# Variants of a minibinder against dihydroneopterin aldolase

The target is dihydroneopterin aldolase from the Methanomada group.

Target sequence: MGSLDEYFKCLSDRERAIFEGAISMGALFHQFTGTPVNQNTLESLKTAIEDSIRLQPSIEDVKVGINLDDAENEFGYVSLEGKMLDVKITSKFKNVKAIIRMKYIDRLKYPLIYVENIKEE

Starting binder sequence: GYLKVKVSAKYDPKKGTLVETLTFYADDDDNDGRYVVINFYYKRKGDKLELKDITVERKRRKN

Computed backbone of the complex, before any changes:
Amino acid sequence: MGSLDEYFKCLSDRERAIFEGAISMGALFHQFTGTPVNQNTLESLKTAIEDSIRLQPSIEDVKVGINLDDAENEFGYVSLEGKMLDVKITSKFKNVKAIIRMKYIDRLKYPLIYVENIKEE
Amino acid sequence: GYLKVKVSAKYDPKKGTLVETLTFYADDDDNDGRYVVINFYYKRKGDKLELKDITVERKRRKN
Repeated sequence: MGSLDEYFKCLSDRERAIFEGAISMGALFHQFTGTPVNQNTLESLKTAIEDSIRLQPSIEDVKVGINLDDAENEFGYVSLEGKMLDVKITSKFKNVKAIIRMKYIDRLKYPLIYVENIKEE
Repeated sequence: GYLKVKVSAKYDPKKGTLVETLTFYADDDDNDGRYVVINFYYKRKGDKLELKDITVERKRRKN
């Protein structure tokens, strides 16, 4: 049991796994939108995001996709936006894994953050 | 959240280069001193900055 568990006593293991994945996705969005990126730096930025978010407790895996349009401004980069992100975070708390996604949904015109799946043993 | 972020920047006016550094730390002592350093490298082109490179390093503090 981690040193923070006392603050989450009201949560089941399932609820805790979902919370840790969701808050980590929120942190990803908050910290990295607005970050400069271009085709030459794309893979480095993916790695930077994945490595940083993996520092958080209960995060088993982070996979970041970044979809850049071909256009770049006259500065040679664009600012990272939610619509460009396709992210999968796997959280694990005890025997529960939660899959949290962030993906731009064309018909909604919105980068949706949602719980894709929950697995228990 | 659990993450702390430190931001710094250094500009060299003679070379026209800017390096912005983000350092990420976990809030939990159990992360065993791990941190991540992200550097953004820019070069001045006229009145504007061109992004040249991003690097990422995984590091650990050790006494």

All structures and binding effects described here are computed predictions, not measurements.

## 1. Leu3Ser and Val56Tyr

In the starting design, our first incumbent, loop residue Leu3 touches target Leu55 and Gln56, while Val56 on strand 4 meets the target helix at Thr47 and Ala48. The Leu3Ser and Val56Tyr changes seem to hurt predicted binding badly. The variant cannot be placed reliably; plausibly serine gives up hydrophobic contact and tyrosine crowds the helix.

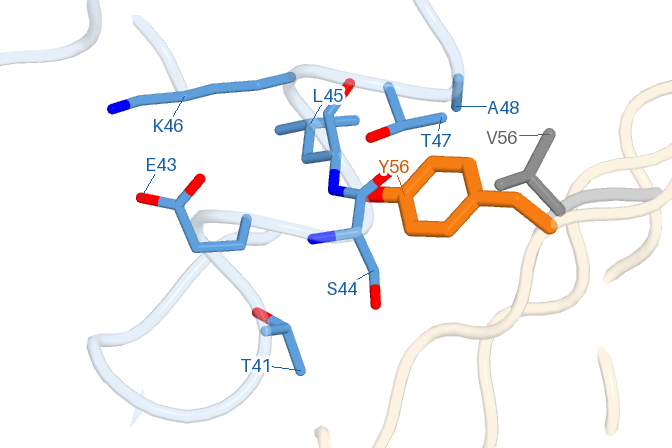
Val56Tyr is overlaid on the incumbent's pose, with the old side chain gray, the new one orange, and target residues including Thr47 and Ala48 blue. The close-ups each come from a single predicted structure, whose polar contacts are dashed; the text follows the consensus of the predictions, so the two can differ.

## 2. Phe24Ser, Lys48Arg and Arg58Leu

Phe24, on binder strand 2, lies against target Gln31, Phe32 and Ser52. On strand 4, Lys48 touches target Phe75, and Arg58 forms a salt bridge with target Asp51. Following these three changes, predicted binding is reduced. No dependable pose emerges, though losing either the aromatic ring or the charge pair could be responsible.

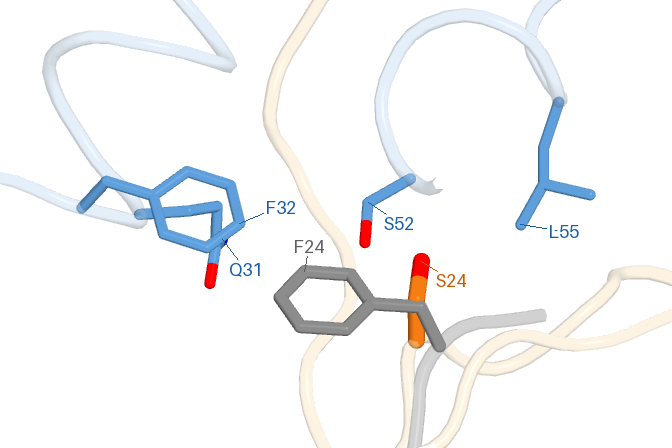
Phe24Ser is overlaid on the incumbent's pose beside target Gln31, Phe32 and Ser52.

## 3. Ala26Trp, Ile38Val and Val56Met

The binder's loop residue Ala26 touches target Leu55, Ile38 on strand 3 meets target Phe32 and Ala48, and Val56 covers target Thr47 and Ala48. Compared with the incumbent, these changes produce much looser modelled binding. Without a trustworthy pose, I can only suspect that tryptophan or methionine needs too much room.

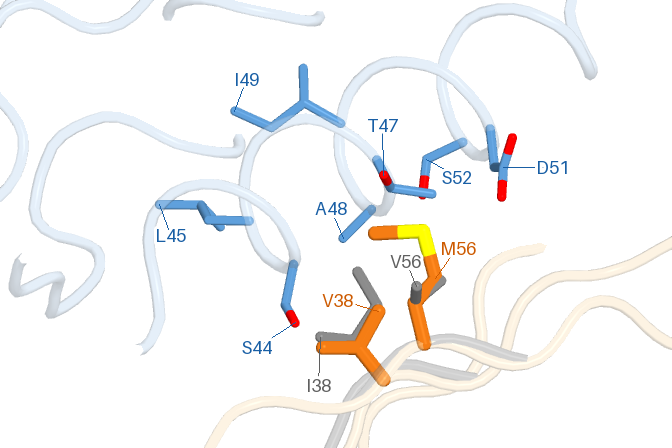
Val56Met and Ile38Val are superimposed on the incumbent's pose near target Thr47, Ala48 and Ser52.

## 4. Tyr2Gln and Val56Ile

Binder Tyr2, in a loop, rests on target Leu4, and Val56 on target Thr47 and Ala48. Tyr2Gln with Val56Ile leaves the predicted hold about as it was, so neither is kept. Glutamine only grazes the target, while isoleucine retains valine's partners and adds target Ser44. The helix apparently tolerates one extra carbon here.

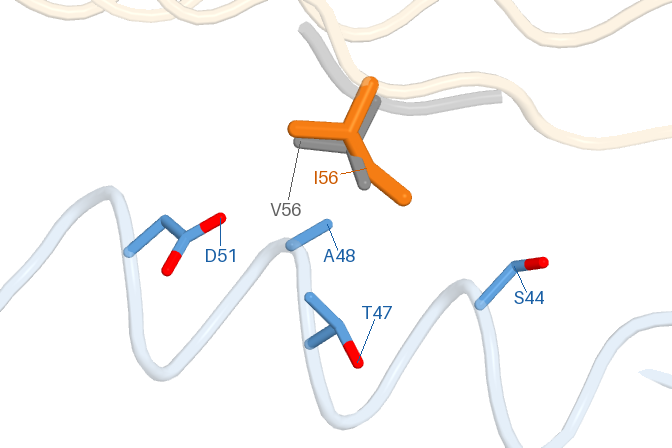
Val56Ile is shown with target Ser44, Thr47, Ala48 and Asp51.

## 5. Phe24Gln, Val36Ala and Ile38Val

Binder Phe24 contacts target Gln31, Phe32 and Ser52. On strand 3, Val36 meets target Asp51 and Leu55, and Ile38 meets target Phe32 and Ala48. Versus the incumbent, this variant is predicted to bind worse. Its placement is uncertain, but all three changes remove hydrophobic surface, a likely cost.

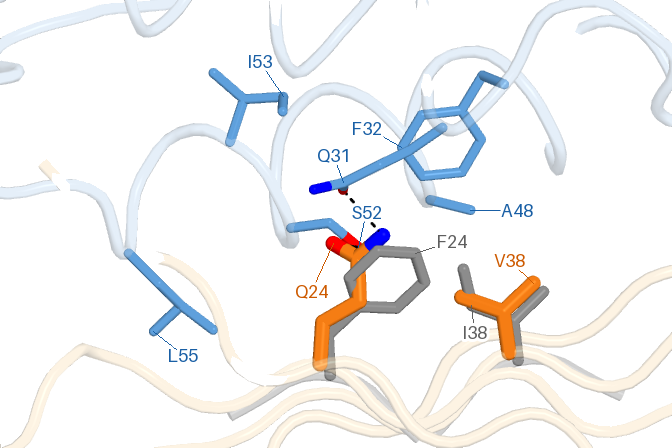
Phe24Gln and Ile38Val appear with target Gln31, Phe32, Ala48 and Ser52.

## 6. Leu22Trp

Leu22, on binder strand 2, has no consistent contact with the target. By the model's reckoning, the Leu22Trp variant is a much stronger binder, and it becomes the incumbent. Tryptophan reaches target Gln31, Phe32 and Thr35, and binder Asp27 picks up target Pro57. The broad indole probably fills a gap that leucine cannot span, extending the aromatic patch beside binder Phe24.

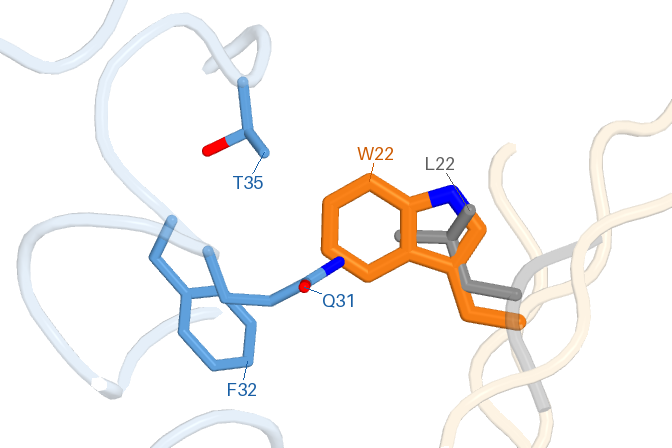
Leu22Trp is shown with target Gln31, Phe32 and Thr35.

## 7. Phe24Tyr

Phe24Tyr adds a hydroxyl to the binder ring that faces target Gln31, Phe32 and Ser52. The change seems to hurt predicted binding. Tyrosine keeps those partners and hydrogen-bonds to target Gln31, while binder Asp27 loses target Pro57. Perhaps stripping water from the hydroxyl costs more than the new bond repays.

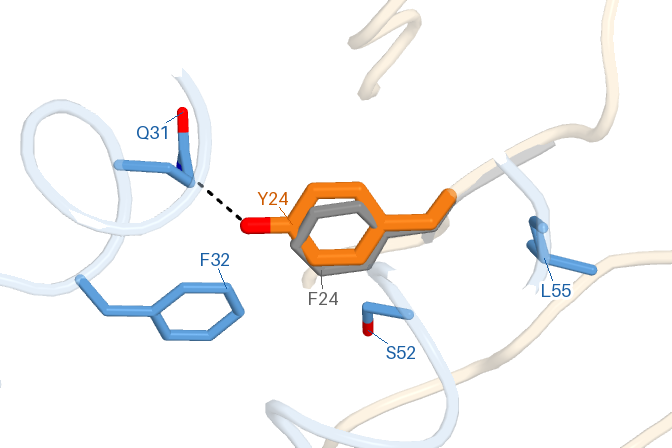
Phe24Tyr appears with target Gln31, Phe32, Ser52 and Leu55.

## 8. Val36Leu

Binder Val36 sits against the target helix at Asp51, Ser52 and Leu55. Following Val36Leu, computed binding is sharply reduced. The leucine misses target Leu55, and binder Arg58 loses target Asp51, although binder Tyr2 gains a backbone hydrogen bond to target Gln56. Compact, beta-branched valine suits a strand and probably lets the sheet sit closer to the helix.

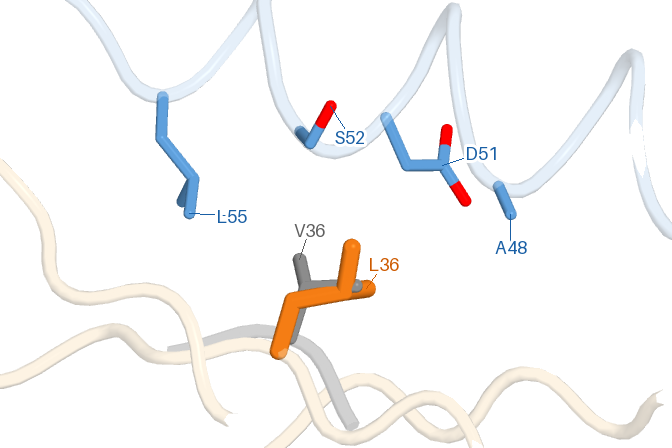
Val36Leu is shown with target Asp51, Ser52 and Leu55.

## 9. Tyr2Leu and Val56Phe

Binder Tyr2 now just brushes target Gln56, while Val56 still covers target Thr47 and Ala48. Compared with the incumbent, Tyr2Leu and Val56Phe produce far looser predicted binding. No reliable pose results. I suspect crowding at position 56, as with tyrosine and methionine, though none is tested alone.

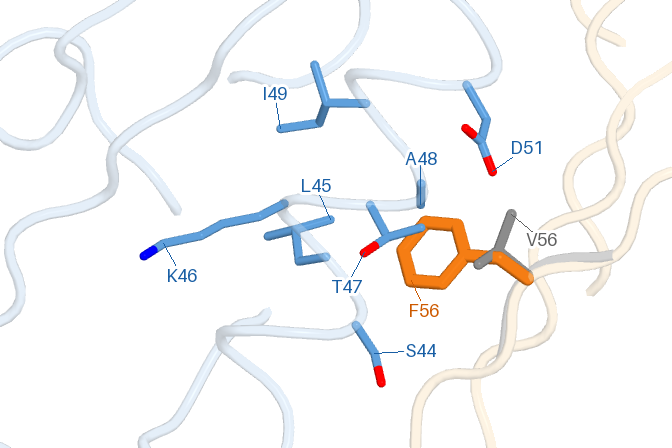
Val56Phe is overlaid on the incumbent's pose near target Ser44, Thr47 and Ala48.

## 10. Ala26Val, Asp30Tyr and Tyr42Trp

In the binder loop, Ala26 grazes target Leu55 and Asp30 has no steady partner; on strand 3, Tyr42 touches target Pro36. These changes leave the predicted hold much tighter, and all three carry forward. Val26 settles on target Leu55, Tyr30 reaches target Leu4 and Pro57, and Trp42 spans target Pro36 and Tyr77. Added nonpolar contact is the likely reason, with no single change isolated.

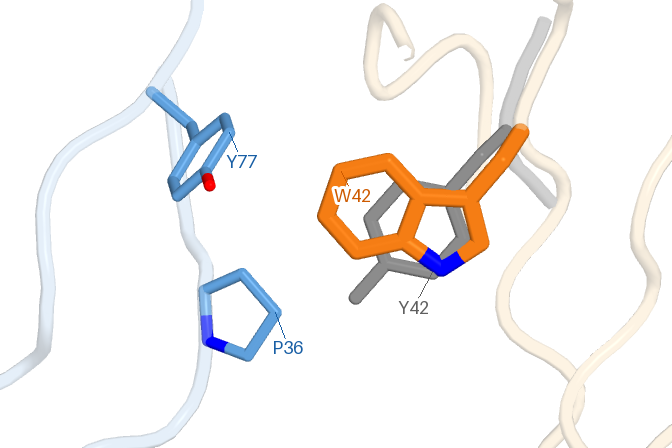
Tyr42Trp appears with target Pro36 and Tyr77.

## 11. Tyr30Asp and Ile54Val

Binder Tyr30 covers target Leu4 and Pro57. Ile54, on strand 4, touches target Thr41 and Ser44, with a backbone hydrogen bond to the latter. The variant is predicted to bind about as well as the incumbent, which stays. Valine preserves isoleucine's contacts, while aspartate merely brushes target Gly2. Unless the changes offset each other, binder Tyr30 contributes little to the preceding gain.

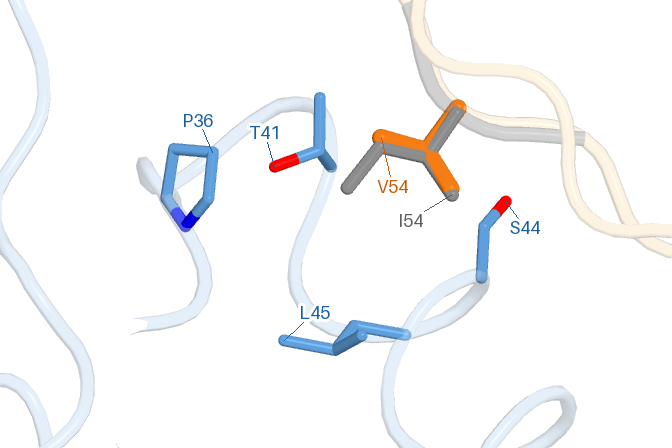
Ile54Val is shown with target Thr41, Ser44 and Leu45.

## 12. Asp29Pro and Ile54Leu

The binder's loop residue Asp29 makes no lasting contact, and Ile54 lies on target Thr41 and Ser44. By the model's reckoning, this variant is a stronger binder, and it becomes the incumbent. Proline meets target Ser3 and Leu4, leucine keeps the backbone bond and adds target Leu45, and binder Arg34 hydrogen-bonds to the backbone of target Arg54. A stiffer loop and leucine's reach could both contribute.

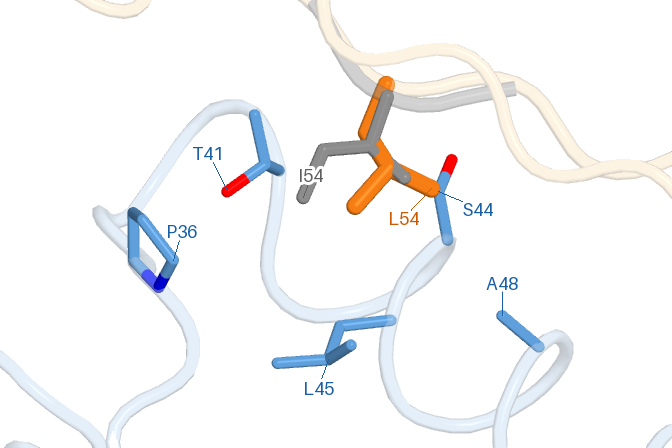
Ile54Leu appears with target Thr41, Ser44, Leu45 and Ala48.

## 13. Val36Arg, Leu49Phe and Arg58Ile

Binder Val36 contacts target Asp51 and Leu55; on strand 4, Leu49 skims target Tyr77 and Arg58 touches target Asp51. Together, the changes seem to hurt predicted binding severely. The pose is unresolved, but arginine may be too long for a site where even leucine fares poorly, despite the nearby negative charge.

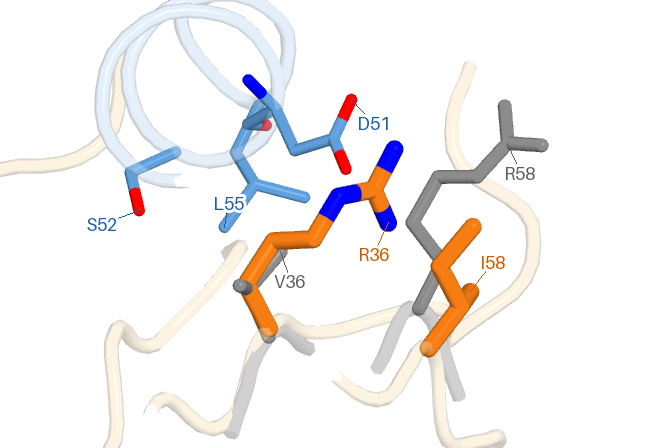
Val36Arg and Arg58Ile are superimposed on the incumbent's pose beside target Asp51, Ser52 and Leu55.

## 14. Leu3Asp, Pro29Gly and Leu54Ile

Binder Leu3 touches target Ser52 and Leu55 and makes a backbone hydrogen bond to target Gln56. Pro29 meets target Ser3 and Leu4, and Leu54 meets target Thr41, Ser44 and Leu45. Following these changes, predicted binding is greatly reduced. Aspartate holds only target Gln56, glycine loses steady contact, and isoleucine gives up target Leu45. Shedding contact with these leucines probably outweighs small gains elsewhere.

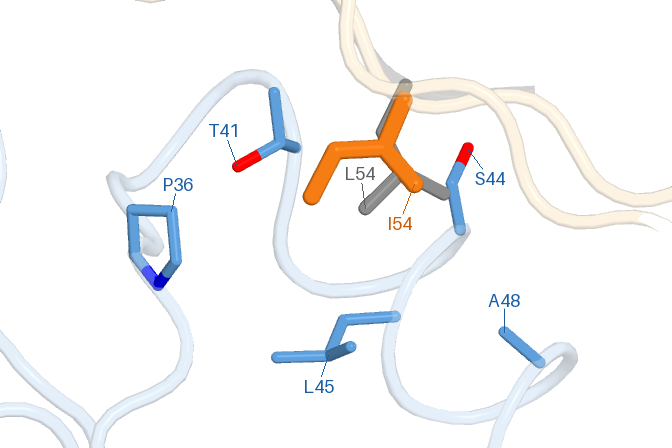
Leu54Ile is shown with target Thr41, Ser44 and Leu45.

## 15. Ile38Gly

Binder Ile38 rests on target Ala48. Compared with the incumbent, Ile38Gly produces looser modelled binding. Glycine makes no steady contact, and binder Trp22 loses target Phe32 and Thr35. Isoleucine likely supports the neighbouring packing, and glycine may also loosen the strand.

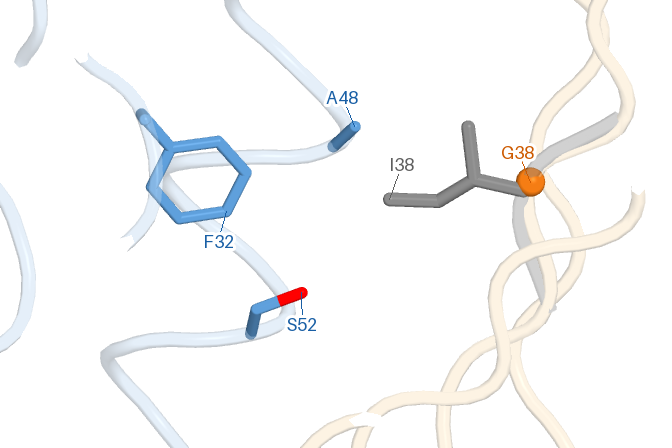
Ile38Gly appears with target Phe32, Ala48 and Ser52.

## 16. Leu54Thr

Binder Leu54 lies along target Thr41, Ser44 and Leu45. Leu54Thr leaves the predicted hold looser than the incumbent's. Threonine keeps the backbone bond to target Ser44 but loses target Leu45, and a new backbone bond from binder Lys52 to target Asn40 does not compensate. The shorter, polar side chain presumably covers this patch less well.

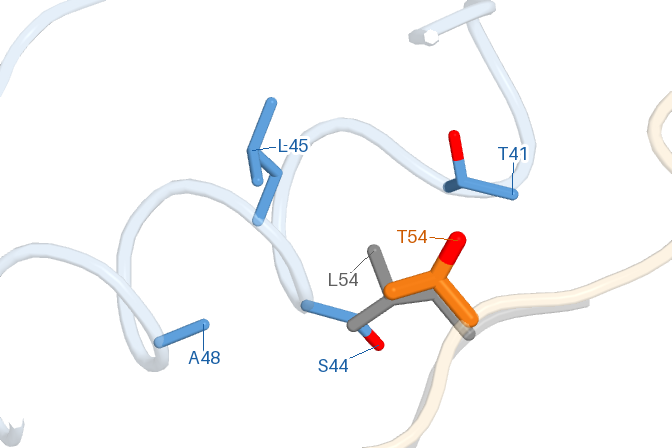
Leu54Thr is shown with target Thr41, Ser44, Leu45 and Ala48.

## 17. Leu3Glu, Tyr35Glu and Ile38Gln

Binder Leu3 contacts target Ser52, Leu55 and Gln56; on strand 3, Tyr35 brushes target Leu55 and Ile38 touches target Ala48. Versus the incumbent, this variant is predicted to bind far worse. It has no convincing pose, but burying polar or charged groups against leucine and alanine is probably costly.

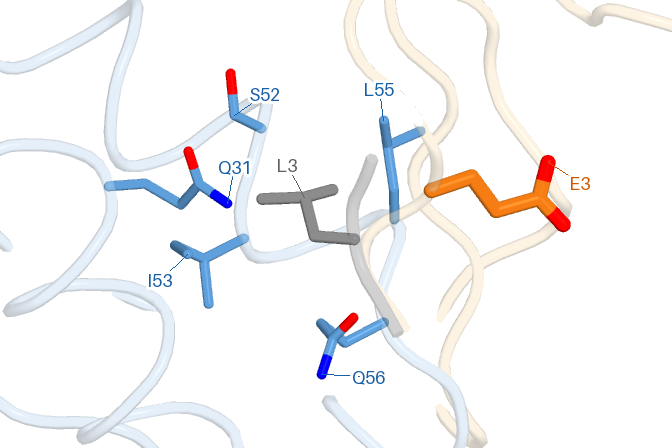
Leu3Glu is overlaid on the incumbent's pose near target Ser52, Leu55 and Gln56.

## The final design and what the target wants

The best design is variant 12, predicted to bind far better than the start. It carries Leu22Trp, Ala26Val, Asp29Pro, Asp30Tyr, Tyr42Trp and Ile54Leu.

Final binder sequence: GYLKVKVSAKYDPKKGTLVETWTFYVDDPYNDGRYVVINFYWKRKGDKLELKDLTVERKRRKN

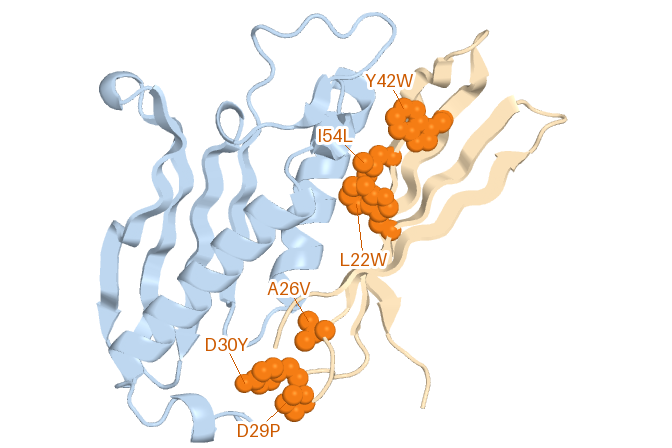
The final complex shows the target in pale blue and the binder in pale orange, with side chains that differ from the start as orange spheres.

The predictions favor a largely hydrophobic sheet face, with each side chain sized to its site. Around target Gln31, Phe32 and Thr35, they favor aromatics: binder Trp22, the only gain traced to a single change, and phenylalanine over tyrosine at 24. Binder Trp42 and Leu51 cover target Pro36 and Tyr77.

Along the target helix from Thr41 to Leu55, they favor aliphatic binder residues: leucine at 3 and 54, valine at 36, isoleucine at 38, and valine or isoleucine at 56. Backbone hydrogen bonds from binder positions 3, 51 and 54 secure the edges. Binder Val26 and Pro29 add loop contacts, though their benefit, like that of Trp42, appears only in combination.

The predictions argue against lengthening binder Val36, stripping the side chain from 38, or putting threonine at 54. On the weaker evidence of combined changes, they also disfavor bulky residues at 56 and polar or charged replacements at 3, 24 and 38.